The target is a cupin domain-containing protein from Streptomycetaceae.

Target sequence: MNSDSDLQIAGDILEVQHLLQPAREHPSTVSEFVGLARSIAADRTRWAGLVRYDTTTRWYHRLQTGPGYEVWLLSWVPGQGSGRHDHGRSAGVLTVLEGELTEHTERGHQALGAGAQRAFAPGYVHEVVNDSLEPAVSLHIYYPGLTEMPMHAAQCAPTAVDVVPA

Starting minibinder: MLTPQEVFDLMDDYDQRAVEKAFELAPGTVSPEQAFFILVKNVLKVAGYEFGYLIDGDDFYIELSEKALRQIRERKAAEQ

Backbone model:
Amino acid sequence: MNSDSDLQIAGDILEVQHLLQPAREHPSTVSEFVGLARSIAADRTRWAGLVRYDTTTRWYHRLQTGPGYEVWLLSWVPGQGSGRHDHGRSAGVLTVLEGELTEHTERGHQALGAGAQRAFAPGYVHEVVNDSLEPAVSLHIYYPGLTEMPMHAAQCAPTAVDVVPA
Amino acid sequence: MLTPQEVFDLMDDYDQRAVEKAFELAPGTVSPEQAFFILVKNVLKVAGYEFGYLIDGDDFYIELSEKALRQIRERKAAEQ
């Protein structure tokens, strides 16, 4: 009788990290946000019917919010870009859902096709652009939430019309 | 200076289809003329052509560099 409860952790201490850490009720790590983005991407019924496009600015839609994070859906007609930016104190996970985006950094650039994911630490500077001839769709998770970034130049200024490329 | 339609007509079929597809997907937050101009500019940028542009009231113009004019004509001719 007397010690049944004392056995719950004895023999498996080296293998019981999951029992010593209570399950979190919501995502809070980069691995968990990468997983959340993948689960949303895999279930097209959660996003594909919402997608719209805008010629003057990237289209964006806040898909969901949770404790300490936001999930955004963006679309990009050919040539639309974010401009060079960082995410302030927020970390981020970018997932390409359709088409292709190109990330530009000080080290060069790389193409990100459908399914590709990139995680960004706070303060990381880059530019993301649709350098392809097909429309693209992407999913962005920010933690903590980055309500200011989705409202950047996309709502406030005509981006493609007022920019002189040369 | 060329109009957006004149530039569009110089593009190869692949670039023209890109303009048309995006135009069909993104109805109506600006005039059709402005939307077409934006999309032609975007496709020129993606395809790597050097150009400038001018907006004069409701009129839109694009100036391709001499190099870009040569390149776009070469690509169009190579299609045929």
């Amino acid at each position: 009788m007397n010690s049944d409860s004392d056995l719950q952790i004895a023999g498996d201490i080296l293998e019981v990290q999951h029992l010593l850490q209570p399950a979190r009720e919501h995502p809070s790590t980069v691995s968990e946000f990468v997983g959340l983005a993948r689960s949303i991407a895999a279930d097209r019924t959660r996003w594909a019917g919402l997608v719209r496009y805008d010629t003057t600015t990237r289209w964006y839609h806040r898909l969901q919010t949770g404790p300490g994070y936001e999930v955004w859906l963006l679309s990009w007609v050919p040539g639309q870009g974010s401009g060079r930016h960082d995410h302030g104190r927020s970390a981020g996970v970018l997932t390409v859902l359709e088409g292709e985006l190109t990330e530009h950094t000080e080290r060069g650039h790389q193409a990100l096709g459908a399914g590709a994911q990139r995680a960004f630490a706070p303060g990381y500077v880059h530019e993301v652009v649709n350098d392809s001839l097909e429309p693209a769709v992407s999913l962005h998770i920010y933690y903590p939430g980055l309500t200011e970034m989705p409202m950047h130049a996309a709502q406030c200024a005509p981006t493609a019309v007022d920019v002189v490329p040369a | 200076m060329l109009t957006p339609q004149e530039v569009f007509d110089l593009m190869d079929d692949y670039d023209q289809r890109a303009v048309e597809k995006a135009f069909e997907l993104a109805p109506g937050t600006v005039s059709p003329e402005q939307a077409f101009f934006i999309l032609v500019k975007n496709v020129l940028k993606v395809a790597g052509y050097e150009f400038g542009y001018l907006i004069d009231g409701d009129d839109f113009y694009i100036e391709l560099s001499e190099k870009a004019l040569r390149q776009i004509r070469e690509r169009k001719a190579a299609e045929q």

Nothing here is measured in the lab: all structures and binding effects are computational predictions.

## Round 1: position 35

When the binder's alanine 35 is changed to glutamine, the modeled complex is about as stable as before. Ala35, in helix 3, rests against the target's Thr55, and the longer glutamine keeps that contact while hydrogen bonding to the same residue. The binder also shifts, gaining contacts with the target's Asp131, Pro78 and Val77 but giving up some with Leu133, Pro135 and Thr56. These gains and losses may simply cancel. The starting design remains the template, meaning the best design so far, on which the next substitution is made.

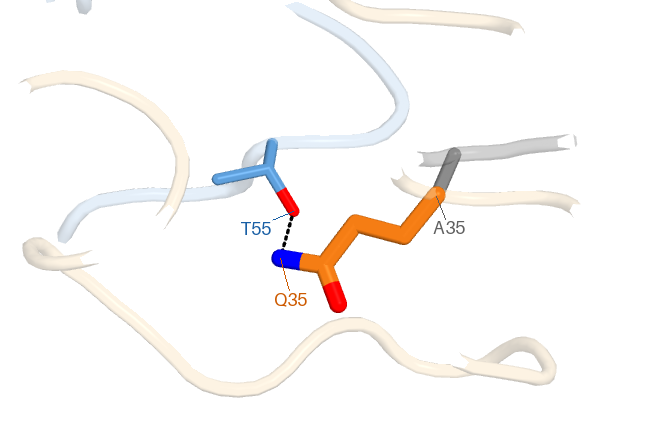
Alanine 35 to glutamine beside the target's Thr55, with the old side chain in gray, the new one in orange and target residues in blue. Throughout, dashed lines are the polar contacts of just the one model drawn; only those that persist from model to model count as bonds in the text.

## Round 2: position 15

For the aspartate 15 to histidine variant, the predicted strength of binding grows. Asp15, in helix 2, only grazes the target's Leu133, whereas the histidine ring settles against it. A largely neutral ring is probably a better neighbor for leucine than a carboxylate that prefers water. Elsewhere, the binder's Lys45 picks up a hydrogen bond to the backbone of the target's Gly79. His15 joins the template.

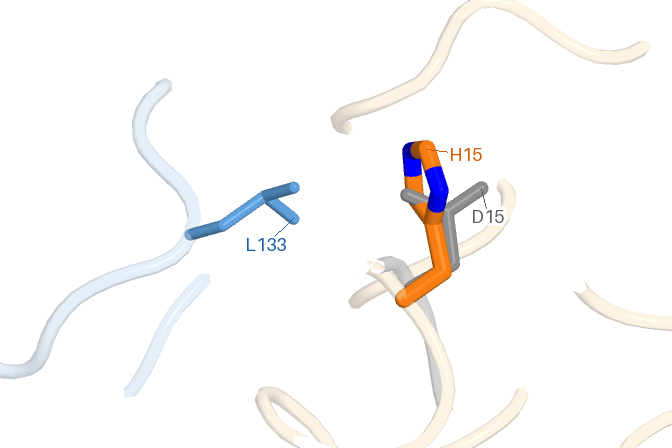
Aspartate 15 to histidine, with the target's Leu133.

## Round 3: positions 21 and 46

Carrying lysine 21 to histidine and valine 46 to leucine, the binder is predicted to be severely impaired in binding relative to the template. It cannot be placed reliably on the target, so only the old contacts offer clues. Lys21, in helix 2, forms a salt bridge with the target's Glu134 and lies against Pro135. Val46, in helix 3, nestles among the target's Pro78, Asp131, Ser132 and Leu133. Histidine is probably too short and too weakly charged to keep the salt bridge, and leucine may crowd the valine's niche, but either could be responsible. Neither is kept.

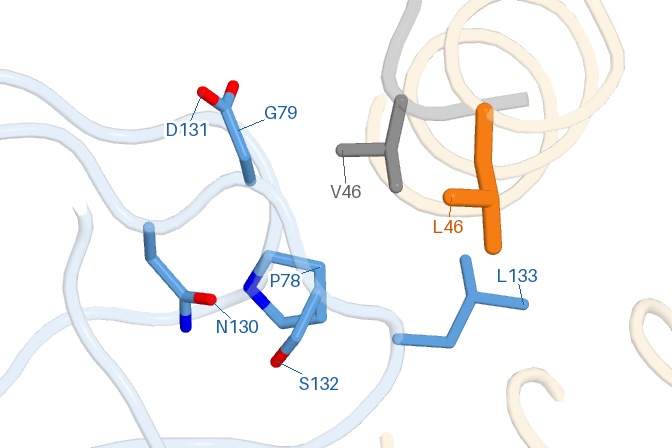
Valine 46 to leucine, laid onto the template's pose, near the target's Pro78, Asp131, Ser132 and Leu133.

## Round 4: positions 22 and 35

Against the target, the form with alanine 22 to glycine and alanine 35 to valine is predicted to perform far worse than the template. No dependable binding arrangement emerges. In the template, Ala22 in helix 2 touches the target's Val77, and Ala35 touches Thr55. Glycine removes a methyl group and tends to loosen helices, while valine adds a branch close to the backbone of helix 3. The two effects cannot be separated here, and both alanines stay.

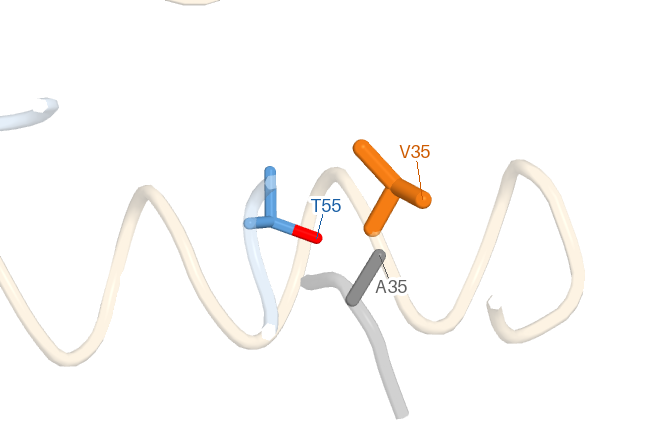
Alanine 35 to valine, with the target's Thr55.

## Round 5: position 39

Bottom line on leucine 39 to isoleucine: poorer predicted binding. From helix 3, Leu39 spans the target's Thr55 and Val77, but isoleucine reaches only Thr55. The two side chains have the same atoms, so shape is the likely issue: branching nearer the backbone seems to pull hydrophobic bulk away from Val77. The template keeps its leucine.

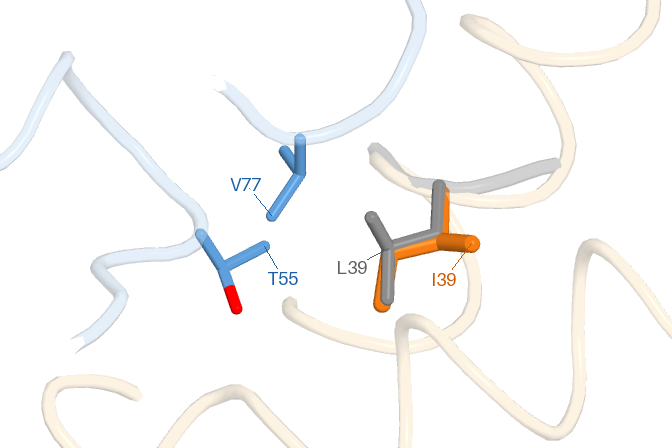
Leucine 39 to isoleucine, with the target's Thr55 and Val77.

## Round 6: position 21

When lysine 21 to tyrosine is modeled, the complex is strongly destabilized. The binder no longer has a well-defined position on the target. Tyrosine could in principle lie against the target's Pro135, as the lysine does, but it has no positive charge for Glu134 and is much bulkier. The substitution is dropped.

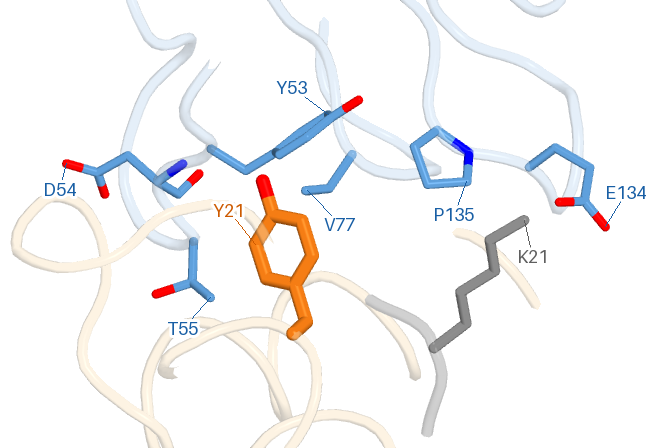
Lysine 21 to tyrosine, laid onto the template's pose, with target residues including Glu134 and Pro135.

## Round 7: position 21

For the lysine 21 to glutamine variant, the expected strength of binding shrinks sharply. Again there is no trustworthy placement. Glutamine is slim, flexible and polar, so bulk alone is a poor explanation. What it shares with tyrosine and, for the most part, histidine is the lack of a positive charge, which suggests that the salt bridge to the target's Glu134 anchors the interface. Lys21 stays.

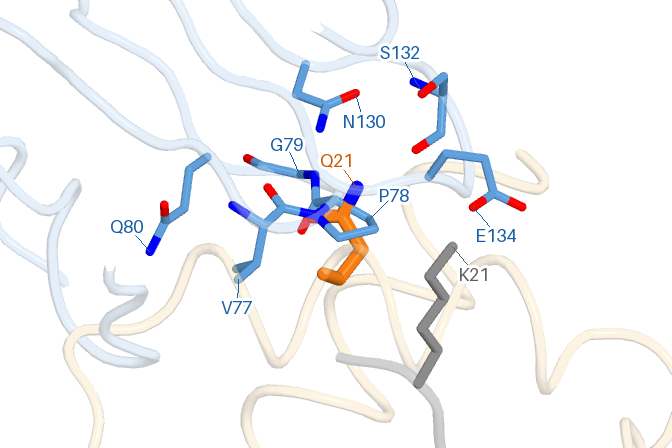
Lysine 21 to glutamine, laid onto the template's pose, with target residues including Val77, Ser132 and Glu134.

## Round 8: position 26

Carrying alanine 26 to aspartate, the binder is heavily impaired in predicted binding. Ala26, in the loop after helix 2, fits against the target's Tyr53, Asp54 and Thr55. Aspartate touches and hydrogen bonds to Thr55 but loses Tyr53 and Asp54, and the binder's Ala35 comes away from Thr55. Placing a negative charge so near the target's Asp54 plausibly costs more than the hydrogen bond returns. The template is unchanged.

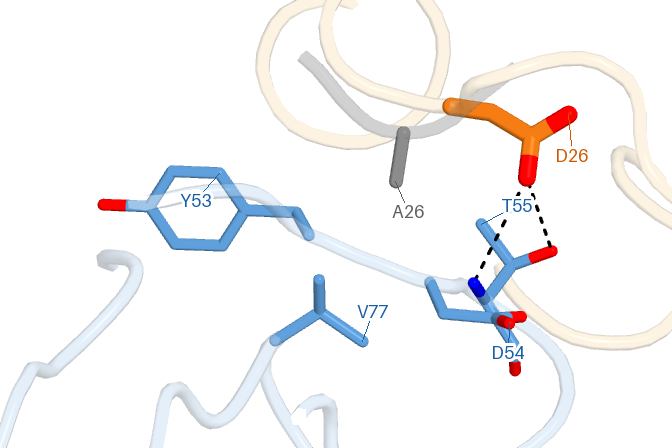
Alanine 26 to aspartate, with the target's Tyr53, Asp54, Thr55 and Val77.

## Round 9: positions 43 and 55

The form with valine 43 to isoleucine and isoleucine 55 to glutamate performs far worse than the template in the predictions. Its position on the target is uncertain. Val43, in helix 3, meets the target's Leu133, where a larger residue might not fit. The binder's Ile55, in strand 1, makes no lasting contact with the target, though swapping it for a charged residue could upset the binder's own fold. Neither explanation is tested alone, and the pair is discarded.

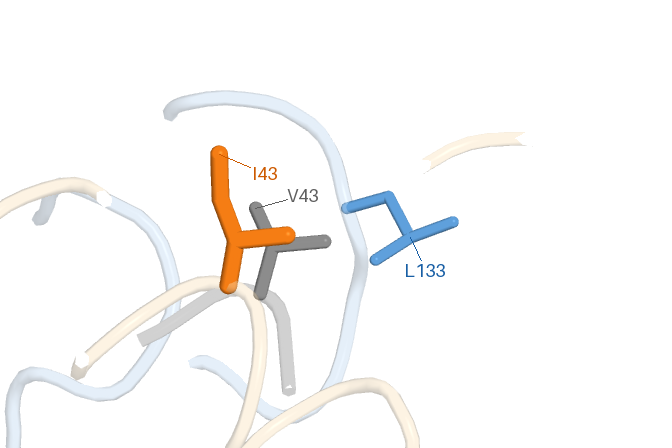
Valine 43 to isoleucine, with the target's Leu133.

## Round 10: positions 14 and 35

Bottom line on tyrosine 14 to glutamate with alanine 35 to glutamine: improved predicted binding. Glu14, in helix 2, still leans on the target's Leu133, presumably through its methylene groups. Gln35 touches Thr55, this time without the hydrogen bond. The binder's Ile38 now reaches Thr55 too, while its Val43 leaves Leu133.

These contacts do not clearly explain the gain. Gln35 made little difference in round 1, but that template lacked His15, and Glu14 has not been tried alone, so the credit belongs to the pair. Both enter the template.

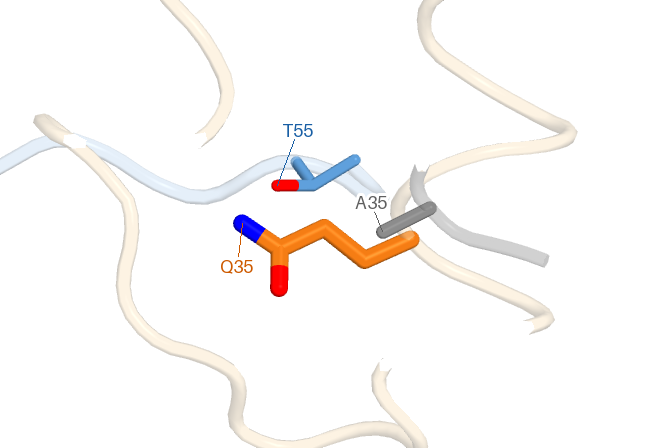
Alanine 35 to glutamine, with the target's Thr55.

## Round 11: position 26

When alanine 26 to serine is modeled, the stability of the complex is essentially unaffected. Serine preserves alanine's contacts with the target's Tyr53, Asp54 and Thr55, and adds hydrogen bonding to Thr55 through both side chain and backbone. Small and uncharged, it seems to fit where aspartate does not. The new bonds may merely replace those made with water. Ala26 is retained.

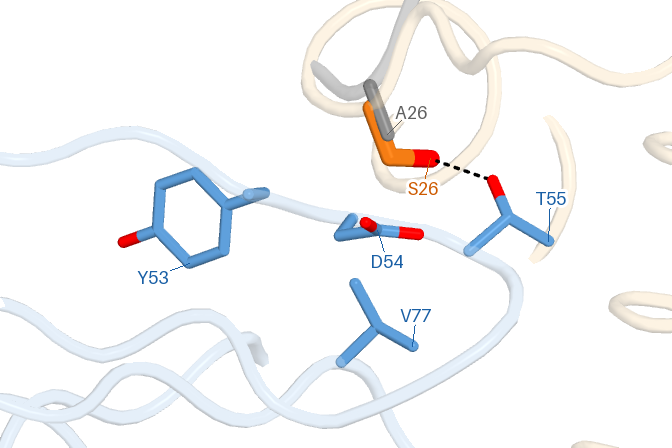
Alanine 26 to serine, with the target's Tyr53, Asp54, Thr55 and Val77.

## Round 12: position 27

For the proline 27 to isoleucine variant, the computed strength of binding grows. Pro27, in the same binder loop, has no consistent contact with the target. Isoleucine lies against the target's Arg52 and Asp54, and its backbone hydrogen bonds to the backbone of Tyr53. Removing the proline ring frees a backbone NH and lets the loop adjust, which, together with the new side chain's fit, probably allows this closer approach.

The binder's Thr29 now touches and hydrogen bonds to Asp54, and its Lys45 rests on Gly79, while Ala26 draws back from the target. Ile27 goes into the template.

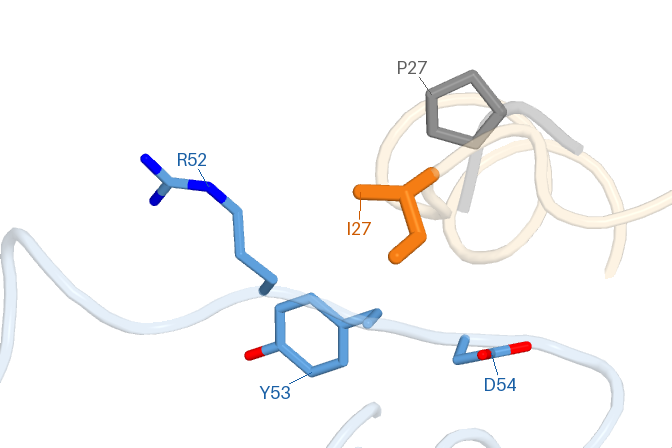
Proline 27 to isoleucine, with the target's Arg52, Tyr53 and Asp54.

## Round 13: position 42

Carrying asparagine 42 to tryptophan, the binder is expected to be greatly impaired in binding. Asn42, in helix 3, sits against the target's Pro78 and Gly79 and hydrogen bonds to the Pro78 backbone. Tryptophan covers both and extends to Gln80, but the hydrogen bond disappears. The binder's Lys45 also stops resting on Gly79, although its Ala26 regains Tyr53. This target loop appears to value a well-placed polar group above extra coverage. Asn42 stays.

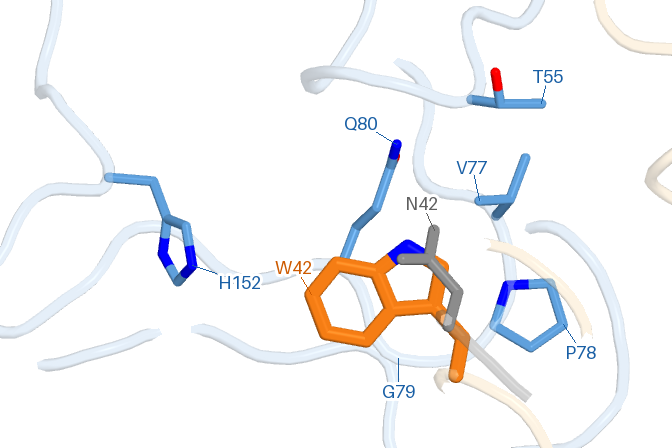
Asparagine 42 to tryptophan, with target residues including Pro78, Gly79 and Gln80.

## Round 14: positions 26 and 27

Against the target, the form with alanine 26 to isoleucine and isoleucine 27 to leucine is modeled as performing worse than the template. Where Ala26 only brushes the target's Tyr53 and Thr55, Ile26 presses against both, along with Asp54 and Val77. Leu27, however, only skims Tyr53, losing the backbone hydrogen bond and the contacts with Arg52 and Asp54.

Nearby, the binder's Val30 moves from Thr56 to Thr55 and Gln35 hydrogen bonds to Thr55, while Thr29 loosens against Asp54 and Leu39 leaves Thr55. Bulk at 26 may lever the loop away, or leucine may fit poorly at 27. Either way, a free backbone NH at 27 is not enough. Neither substitution is adopted.

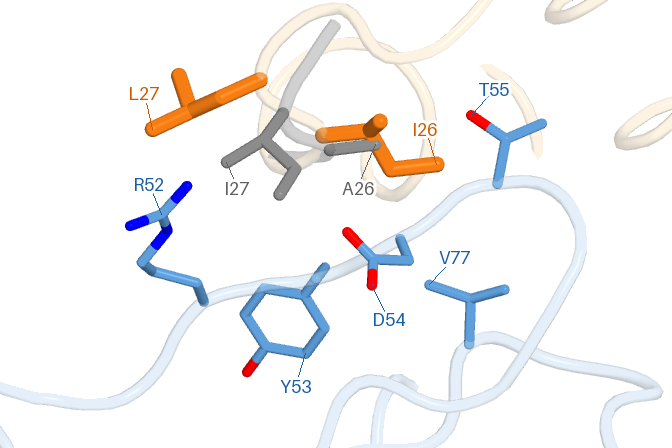
Alanine 26 to isoleucine and isoleucine 27 to leucine, with the target's Arg52, Tyr53, Asp54, Thr55 and Val77.

## Round 15: position 26

Bottom line on alanine 26 to serine, now next to Ile27: predicted binding is about the same. Serine firms up alanine's light contact with the target's Tyr53, but the hydrogen bonds of round 11 do not form. In both loop arrangements, a small neutral residue seems sufficient. The template keeps alanine.

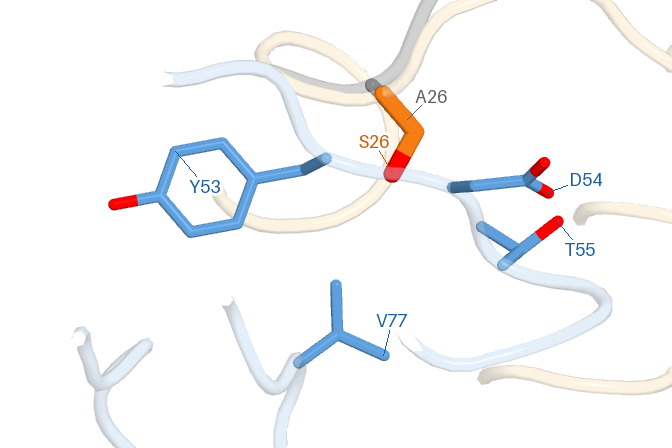
Alanine 26 to serine, with the target's Tyr53, Asp54, Thr55 and Val77.

## Round 16: position 63

When glutamate 63 to arginine is modeled, the complex is stabilized. This position is in the binder's strand 2, and neither residue makes sustained contact with the target, so contacts do not explain the result. Reversing the charge might ease long-range repulsion from acidic target residues or help the binder's fold, but both are guesses. Arg63 is carried forward.

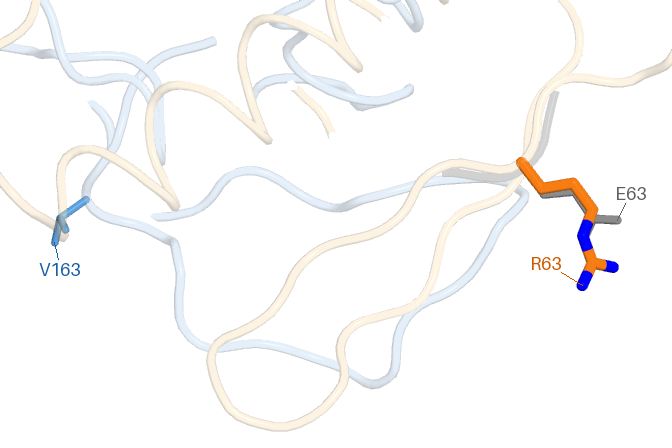
Glutamate 63 to arginine, with the target's Val163.

## Round 17: position 39

For the leucine 39 to methionine variant, the predicted strength of binding persists at about the template's level. Methionine keeps leucine's contacts with the target's Thr55 and Val77 and also reaches Pro78, for no clear gain. Set beside isoleucine in round 5, this suggests that reaching Val77 is what counts. Leu39 remains.

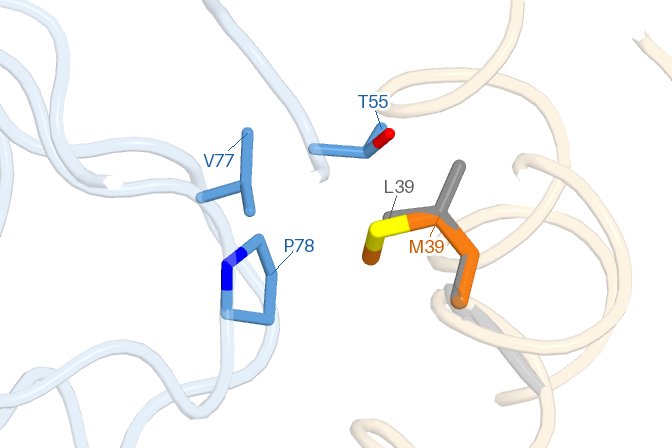
Leucine 39 to methionine, with the target's Thr55, Val77 and Pro78.

## What the target wants from a binder

The best design is the one from round 16, which carries Glu14, His15, Ile27, Gln35 and Arg63. It is predicted to bind far better than the starting design, with a confidently modeled interface.

Final minibinder: MLTPQEVFDLMDDEHQRAVEKAFELAIGTVSPEQQFFILVKNVLKVAGYEFGYLIDGDDFYIRLSEKALRQIRERKAAEQ

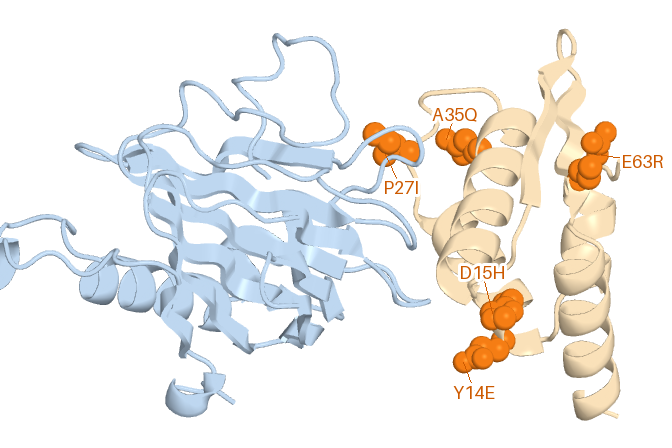
The whole final complex, with the target in pale blue, the binder in pale orange and side chains that differ from the start as orange spheres.

The site consists almost entirely of target loops, and the predictions favor keeping two polar anchors on them. One is the binder's positively charged Lys21, paired with the target's Glu134. The other is its compact Asn42, bonded to the Pro78 backbone, with Lys45 bonding to Gly79 alongside.

Around these, the predictions favor close-fitting side chains. The target's Leu133 is covered by the binder's Glu14, His15, Ala18 and Val46, with histidine preferred over aspartate at 15. The binder's Leu25 covers the target's Tyr53 and Pro135, and its Ala22 meets Val77. Position 39 needs a hydrophobic residue that spans Thr55 and Val77, either leucine or methionine, while Gln35 and Ile38 also rest on Thr55.

Along the target's Arg52 to Thr56, the favored binder loop has a small neutral residue at 26, isoleucine at 27 with its backbone bonded to Tyr53, Thr29 bonded to Asp54, and Val30 against Thr56. Away from the interface, arginine is favored over glutamate at 63 for reasons that remain unclear.

The predictions argue against removing the charge at 21, placing an acid at 26, or using isoleucine at 39 or tryptophan at 42. Gly22, Ile26, Leu27, Val35, Ile43, Leu46 and Glu55 fare poorly only in paired substitutions, so they are suspects at most. Above all, avoid giving up an existing anchor for more contact elsewhere, since added bulk or a new hydrogen bond often brings no predicted gain here.